# Editing a nanobody against a bacterial DUF4160 domain-containing protein

The target, a bacterial DUF4160 domain-containing protein: MPAITRFRGLNIGIYTADHRPAHVHVEGAGLLIVFYLNCWTGPVAIRESYGANSKTEKQVANFLNENLQLLCTAWENFHGDPT

The starting nanobody, numbered sequentially along its chain: EVQLLESGGGLVQAGDSLRLSCAASGRTSSIKSVGWFRQAPGKEREFVAAIPWSGDRTYYADSVKGRFTISRDNAKNTVYLQMNSLKPEDTAIYYCAAASASYNYDPGYIPINIYWGQGTQVTVSS

Backbone model:
């Protein structure tokens, strides 16, 4: 039934000690990318990127943008106002 | 892990109302947010509305604000989209999607997974 559950074996996560503006940490496969979500309209923007080429960065950004409002709402659940 | 099933779509006339349901099953305790998205023929999928699994702050796309209401019934693990004053441009496949948290033993880092339903067709004729 579900079409998409995870992106390419990478973890997309929220740290419990984080603070605004809303961001997510993409980790795995020797890379780490931190994206500002730019809630609620996006687009996401890279804060930091290690170990990833630009193709991977774009692919992850596209996935995050497709799910932006869900991620922003989830972040708000943990940390409050995402802006 | 989380399965989503949309229902309630159909063919209606402009001005009518329709209520969509999104029933969640599986590891529903991990769900943090649910949203509705839609995709019209030849267009990119677009955001419609989102609701946290706890708390009541909702968010709507400008194109549906004032006409659509998202709500949830946690006892039934179900999220609803009440669509009023429907217009032909609301014609689309409507998808529900959920963001879930994977609580693991890695302190302080919470992976988020996204699950999508298969969609339900809404057609609004003029």
């Amino acid at each position: 039934m579900p079409a998409i559950t995870r992106f390419r074996g990478l973890n997309i996560g929220i740290y419990t000690a984080d603070h605004r503006p809303a961001h997510v940490h993409v980790e795995g496969a020797g890379l780490l990318i931190v994206f500002y979500l730019n809630c609620w309209t996006g687009p996401v923007a890279i804060r930091e990127s290690y170990g990833a080429n630009s193709k991977t960065e774009k692919q992850v950004a596209n996935f995050l943008n497709e799910n932006l409002q869900l991620l922003c709402t989830a972040w708000e659940n943990f940390h409050g106002d995402p802006t | 892990e989380v399965q989503l099933l949309e229902s309630g779509g159909g063919l209606v006339q402009a001005g009518d109302s329709l209520r969509l349901s999104c029933a969640a099953s599986g590891r529903t305790s991990s769900i943090k947010s649910v949203g509705w998205f839609r995709q019209a023929p030849g267009k990119e999928r677009e955001f419609v509305a989102a609701i946290p699994w706890s708390g009541d702050r909702t968010y709507y796309a400008d194109s549906v604000k004032g006409r659509f209401t998202i709500s949830r019934d946690n006892a039934k693990n179900t999220v609803y989209l009440q669509m009023n004053s429907l217009k032909p441009e609301d014609t689309a496949i409507y998808y529900c999607a959920a963001a879930s948290a994977s609580y693991n033993y890695d302190p302080g880092y919470i992976p988020i997974n996204i699950y999508w339903g298969q969609g339900t067709q809404v057609t609004v004729s003029s």

All structures and binding outcomes here are computed predictions, not measurements.

## Step 1: Y109A/I112Y

Suppose Y109A/I112Y were present. Would the nanobody be predicted to bind more poorly? Yes, far more poorly, with no reliable pose.

In CDR3, Y109 lies against target N11, G13, Y15 and E27 and hydrogen-bonds to the backbone of N11, G13 and H25. I112 pairs its backbone with target I12 and rests on I14. Alanine removes the ring and hydroxyl, while tyrosine may crowd position 112; either could be responsible.

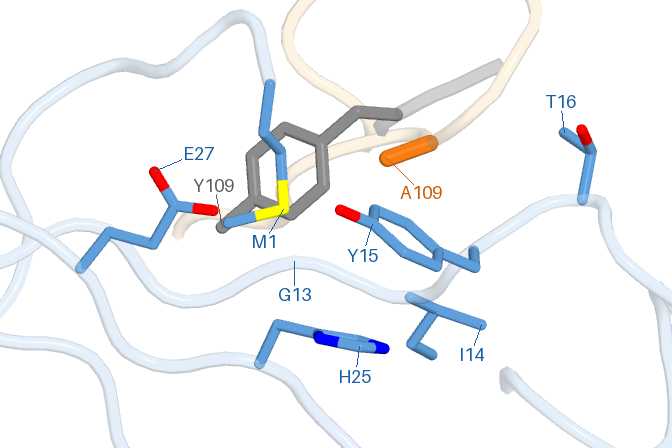
Y109A near target G13, Y15, H25 and E27, with the old side chain gray, the new one orange and target residues blue. Here and below, any dashes link polar atoms that lie close in one sampled model; the description keeps to bonds found in a majority of the models.

## Step 2: S33G/A98G/N113F

Would S33G/A98G/N113F hurt the modelled grip on the target? Yes, severely, leaving the pose uncertain.

S33 in CDR1 hydrogen-bonds to the backbone of target L70 and touches T73. In CDR3, A98 grazes target L70 and N113 hydrogen-bonds to R6. Losing both polar side chains may matter, as may the added flexibility of glycine.

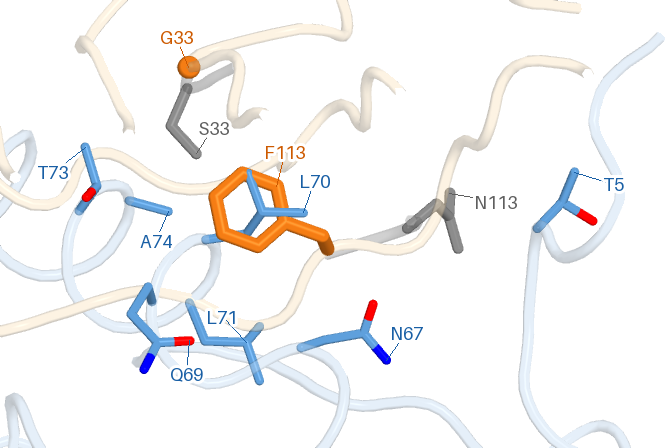
S33G and N113F, laid onto the parent's pose, near target T5, L70 and T73.

## Step 3: Y59F/Y109S

Is Y59F/Y109S predicted to bind more strongly? No, it appears to bind more weakly.

F59 in CDR2 keeps the tyrosine's contact with target W40 and adds Q69. S109 retains only target Y15, losing the other packing and the hydrogen bonds, which makes it the likelier cause.

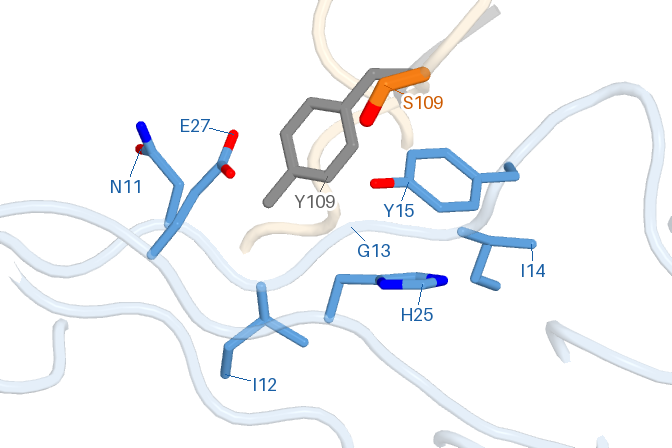
Y109S near target N11, G13, Y15, H25 and E27.

## Step 4: S54R

With S54R present, would this be a poorer binder? No, it is predicted to be about as good.

S54 in CDR2 hydrogen-bonds to target N77. R54 does so through its backbone, so the long, charged side chain seems to add little.

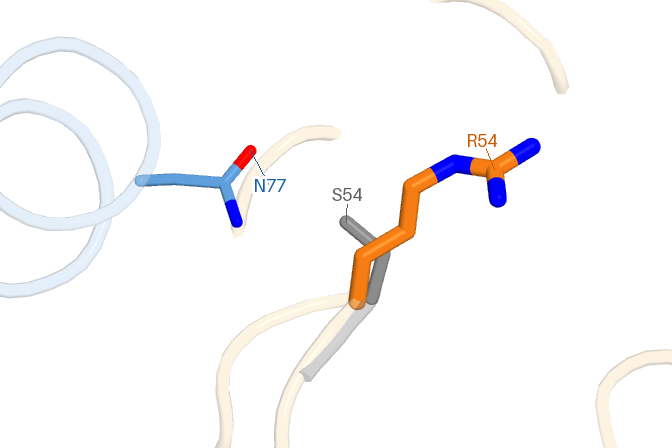
S54R beside target N77.

## Step 5: S54N

Would S54N hurt the grip? No, predicted binding holds steady.

Asparagine only brushes target N77, and the serine's hydrogen bond disappears. That bond is apparently dispensable.

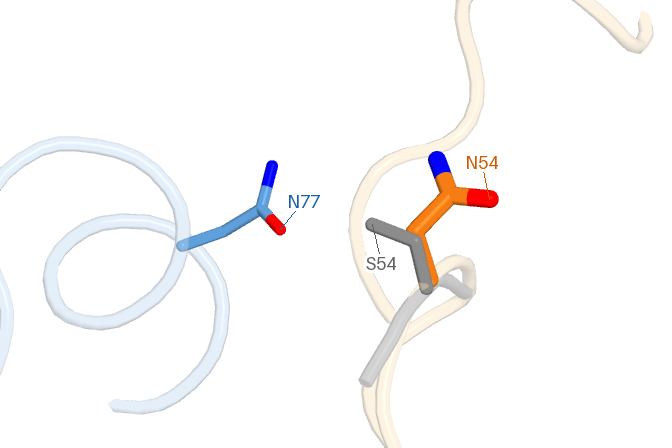
S54N beside target N77.

## Step 6: G108V/I112L

Is G108V/I112L predicted to bind more strongly? No, it appears comparable.

V108 in CDR3 keeps the backbone pairing with target T16 and adds packing against Y15. L112, like isoleucine, pairs with target I12 and touches I14. Both fit without evident benefit.

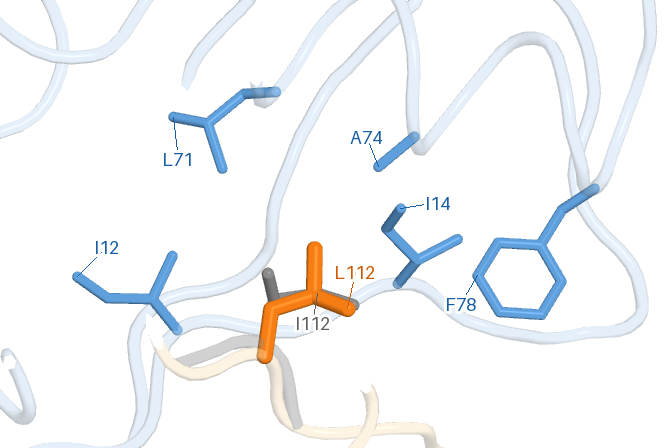
I112L near target I12, I14 and L71.

## Step 7: S33Y/V34M/G108V

Suppose S33Y/V34M/G108V were present. Would predicted binding be poorer? Yes, much poorer, and no dependable pose emerges.

G108V is tolerated in step 6, which points toward CDR1. There S33 sits against the target helix at L70 and T73, and V34 skims L70. Larger side chains may not fit.

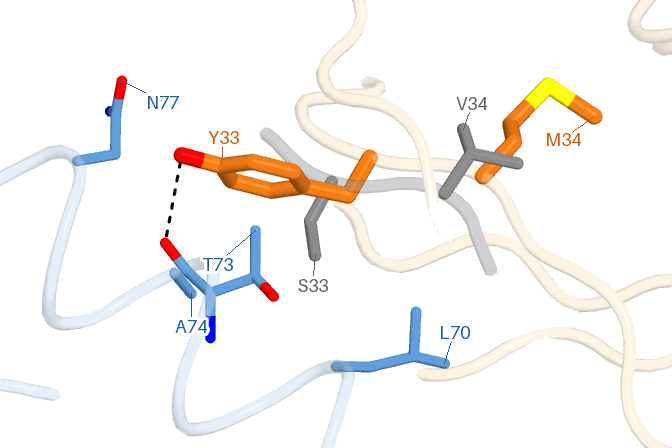
S33Y and V34M near target L70, T73 and A74.

## Step 8: S33H/V34T/I112L

Would S33H/V34T/I112L hurt the modelled grip? Yes, badly, with no convincing placement on the target.

I112L is also tolerated in step 6, so suspicion again falls on CDR1. Histidine puts a ring where serine bonds to target L70, and threonine makes position 34 more polar. Their effects cannot be separated.

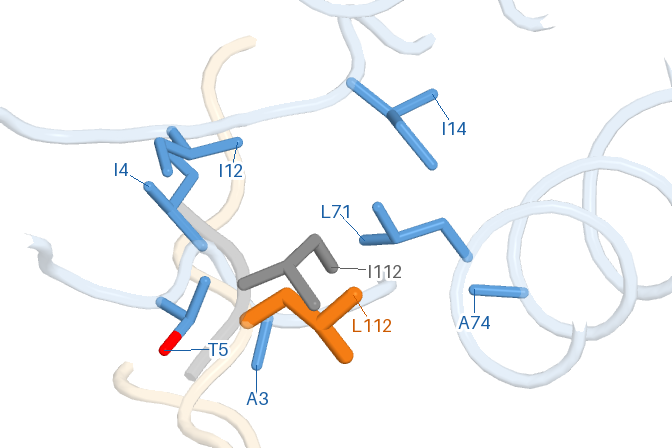
I112L near target I12, I14 and L71.

## Step 9: A50T/Y59S/I114T

Is A50T/Y59S/I114T predicted to bind more strongly? No, far more weakly, and its pose is unresolved.

In CDR2, A50 lies just within reach of target T73, and Y59 rests on W40. I114 in CDR3 pairs with the backbone of target T5 and nestles against F63, N67 and L70. Small polar replacements at 59 and 114 plausibly sacrifice hydrophobic packing, though no edit is isolated.

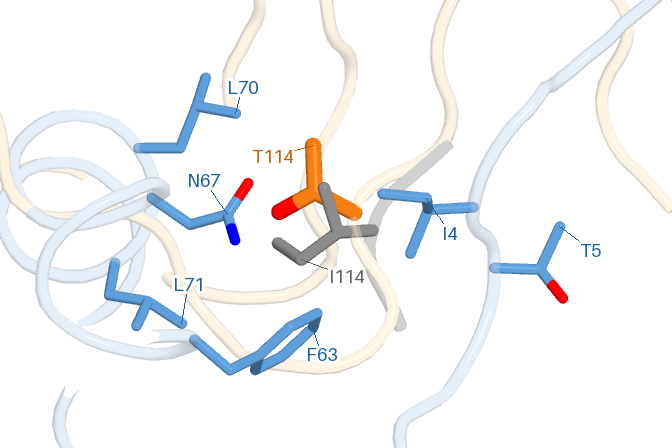
I114T, laid onto the parent's pose, near target T5, F63, N67 and L70.

## Step 10: K32G

Suppose K32G were present. Would the nanobody become a poorer binder? No, it is predicted to be a better one.

K32 in CDR1 leans on target A74 and F78, which glycine scarcely reaches. Its neighbours gain, however: S33 meets target A74, while P52 and the backbone of S54 engage N77, although I110 loses target F78. Removing the lysine may let the loops settle against the helix. This variant becomes the parent sequence.

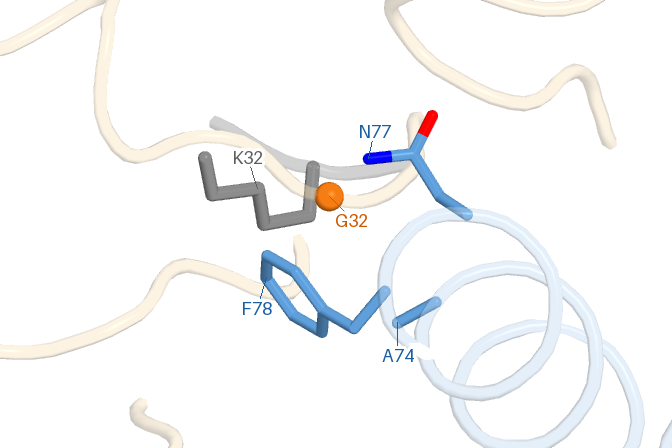
K32G near target A74, N77 and F78.

## Step 11: P52V/A101L

Would P52V/A101L hurt the grip? No, it is predicted to improve it.

In CDR2, V52 keeps the proline's contacts with target T73 and N77 and adds E76. In CDR3, A101 merely grazes target F78, whereas L101 packs against N77. S33 switches its hydrogen bond from target L70 to T73. Fuller coverage of the helix may explain the gain, but neither edit can claim it alone. Both join the parent sequence.

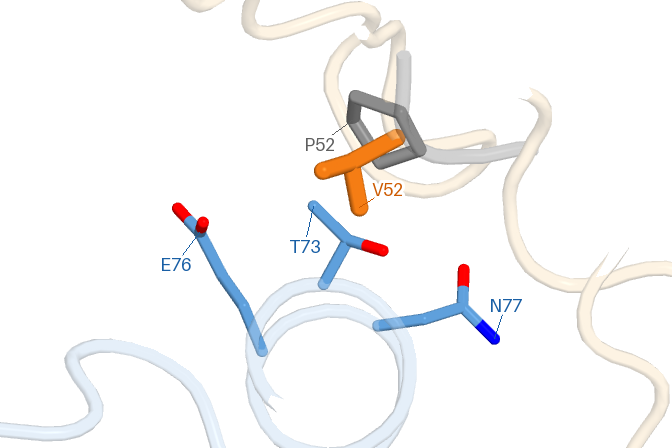
P52V near target T73, E76 and N77.

## Step 12: I110L

Is I110L predicted to bind more strongly? No, it appears comparable.

I110 in CDR3 pairs with the backbone of target I14 and touches T16 and F78. Leucine preserves all this and adds packing on I14, suggesting that the exact hydrophobic shape matters little. I110 stays.

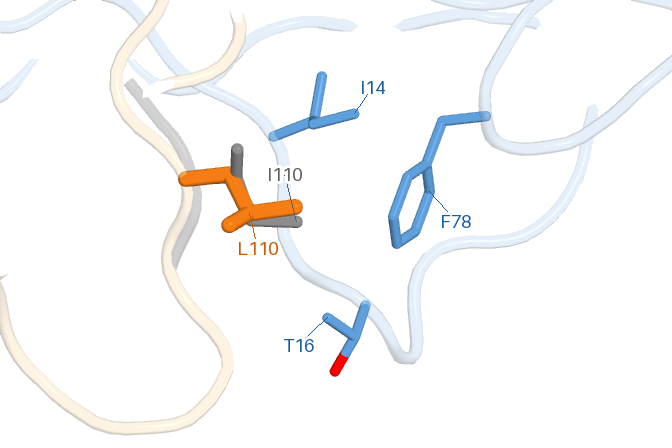
I110L near target I14, T16 and F78.

## Step 13: G32K

Suppose G32K restored the lysine. Would predicted binding be poorer? No, about as good as before.

Lysine now rests against target N77, which glycine only brushes. The advantage seen in step 10 may therefore depend on the surrounding residues, since changed at 52 and 101. The parent sequence keeps G32.

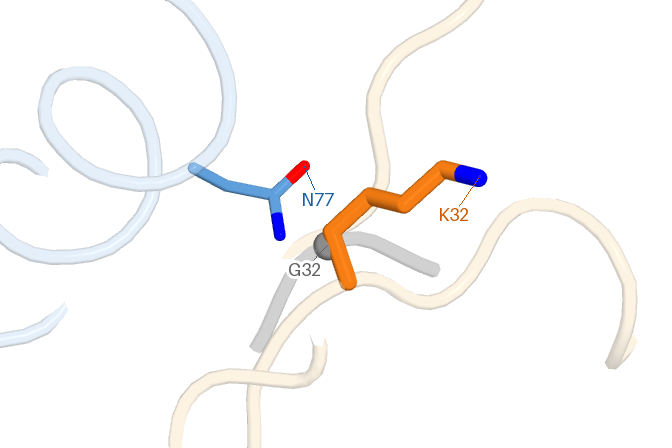
G32K beside target N77.

## Step 14: S54R/G55S/R57H

Would S54R/G55S/R57H hurt the grip? No, predicted binding improves.

All three sit in CDR2. R54 keeps the backbone hydrogen bond to target N77, S55 brings a light touch on E76 where glycine has no stable contact, and H57 replaces the salt bridge to E76 with a hydrogen bond. S33 also regains its bond to target L70. S54R alone is neutral in step 4, hinting at the other edits or the combination, but the contacts do not clearly explain the gain. All three enter the parent sequence.

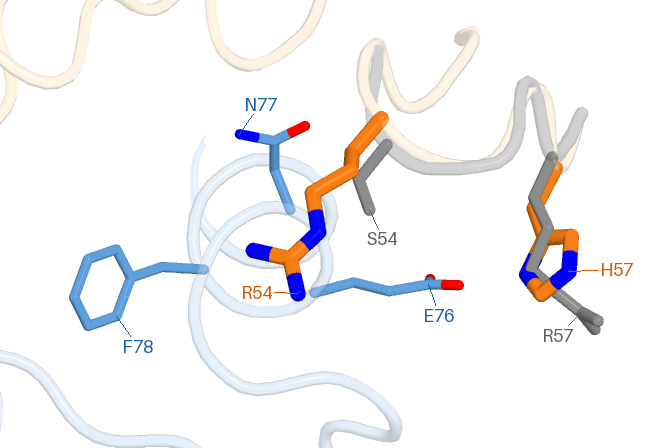
S54R and R57H near target E76, N77 and F78.

## Step 15: S33A/I110V/P111A

Is S33A/I110V/P111A predicted to bind more strongly? No, it appears to bind more weakly.

A33 touches target T73 and A74 but cannot make the serine's hydrogen bonds to L70 and T73. V110 loses target T16. A111 skims target I12 and G13 as proline does, but may leave CDR3 less rigid. Any of these could contribute.

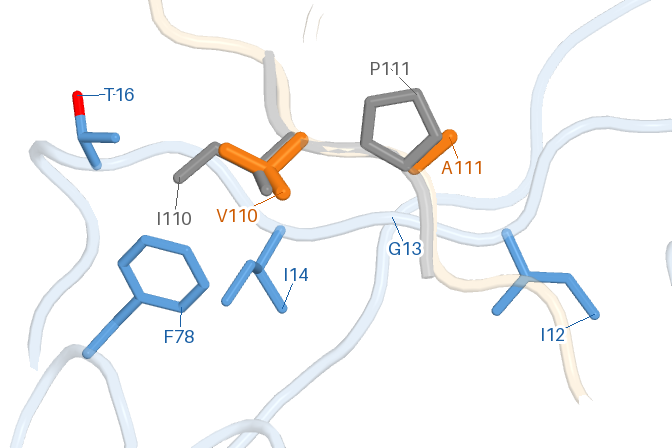
I110V and P111A near target I12, G13, I14, T16 and F78.

## Step 16: Y109F/I112Q/I114Q

Suppose Y109F/I112Q/I114Q were present. Would the modelled binder be poorer? Yes, far poorer, and it sits in a different pose.

F109 leaves the tyrosine's site around target G13 and H25 for R6. Q112 moves from target I12, G13 and L71 to I4, T5 and L70, while Q114 trades T5, N67 and L70 for Q69. The backbone pairing at 112 and 114 is gone. Removing the hydroxyl and making two hydrophobic positions polar probably unseats CDR3.

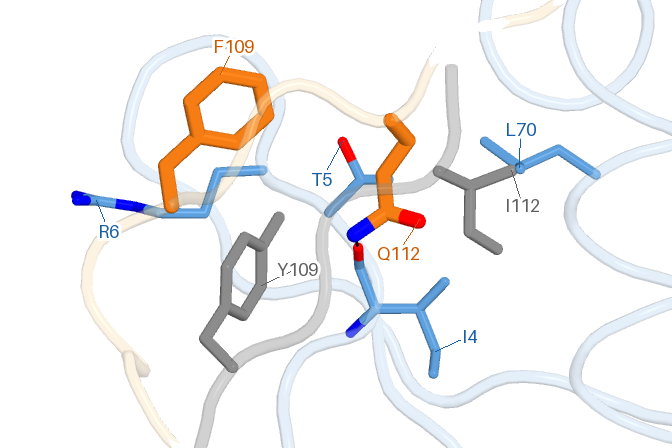
Y109F and I112Q near target I4, T5, R6 and L70, with the old binder laid onto the new pose.

## Step 17: I110V

Would I110V alone hurt the grip? No, predicted binding holds steady.

Valine loses target T16 but keeps F78 and the pairing with I14, while binder L101 and Y103 close in on F78. The decline in step 15 therefore probably involves S33A or P111A.

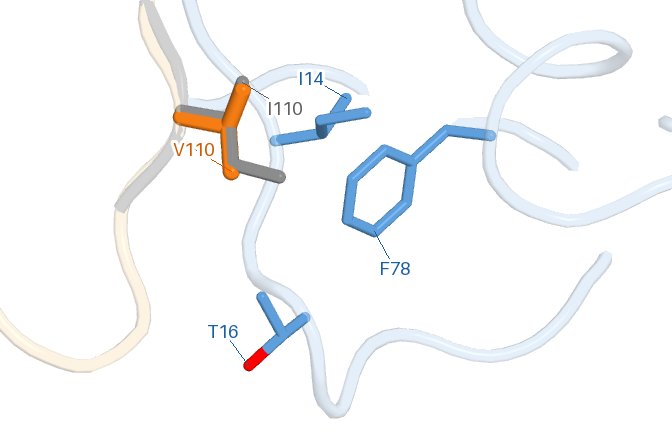
I110V near target I14, T16 and F78.

## Step 18: A99V

Is A99V predicted to bind more strongly? No, it appears comparable.

In CDR3, valine presses against target L70 and A74, which alanine hardly reaches, and R54 and S55 gain hydrogen bonds to target F78 and E76. But S33 loses its bond to target L70, and L101 leaves N77. The gains and losses may cancel.

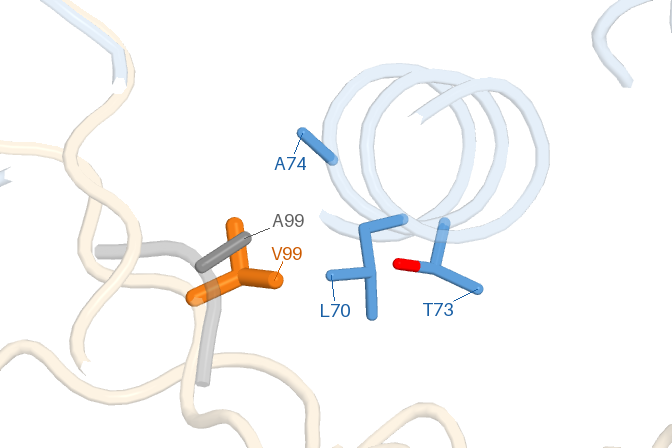
A99V near target L70, T73 and A74.

## Step 19: A99P/G108L/Y115R

Suppose A99P/G108L/Y115R were present. Would predicted binding be poorer? No, about the same.

P99 packs against target L70 and A74, with the same shifts elsewhere as valine. L108 preserves the backbone pairing with target T16, while R115, also in CDR3, gives up most of the tyrosine's contact with I4. These positions seem permissive, and the parent sequence is unchanged.

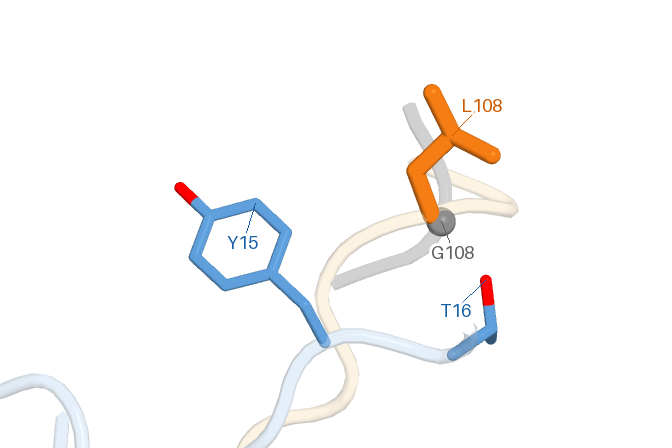
G108L near target Y15 and T16.

## The resulting design and what the target favors

The best design comes from step 14 and carries K32G/P52V/S54R/G55S/R57H/A101L. It has a confidently modelled interface and is predicted to bind far better than the starting nanobody.

Its sequence: EVQLLESGGGLVQAGDSLRLSCAASGRTSSIGSVGWFRQAPGKEREFVAAIVWRSDHTYYADSVKGRFTISRDNAKNTVYLQMNSLKPEDTAIYYCAAASLSYNYDPGYIPINIYWGQGTQVTVSS

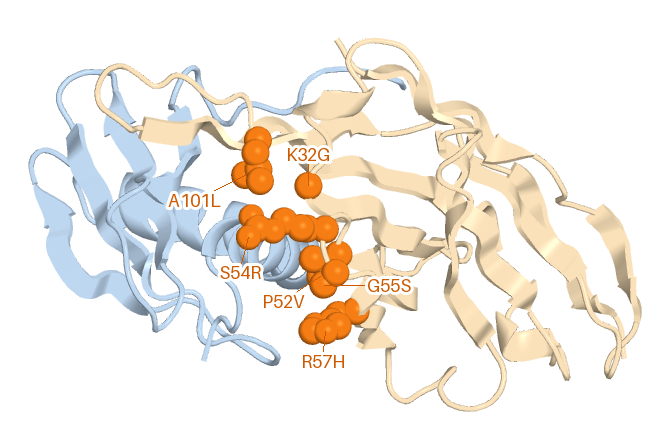
The final complex, with the target pale blue, the binder pale orange and side chains that differ from the start as orange spheres.

The predictions favor a CDR3 whose backbone pairs with target T16, I14, I12 and T5 through binder positions 108, 110, 112 and 114. They favor tyrosine at 109, for both packing and hydrogen bonds, and aliphatic side chains at 110, 112 and 114. Isoleucine, leucine and valine all serve at 110, and isoleucine or leucine at 112.

Along the target helix from L70 to F78, they favor a small hydrogen-bonding serine at binder position 33. V52 with L101, and R54 with S55 and H57, help as groups around target T73, E76 and N77, where a salt bridge appears unnecessary. An aromatic residue at 59 covers target W40. Glycine at 32 helps only in context, and positions 54, 99, 108 and 115 tolerate variety.

The edits to avoid are replacing S33 or Y109 and putting polar residues at 112 or 114. Every such variant is predicted to bind worse, although each also carries other edits.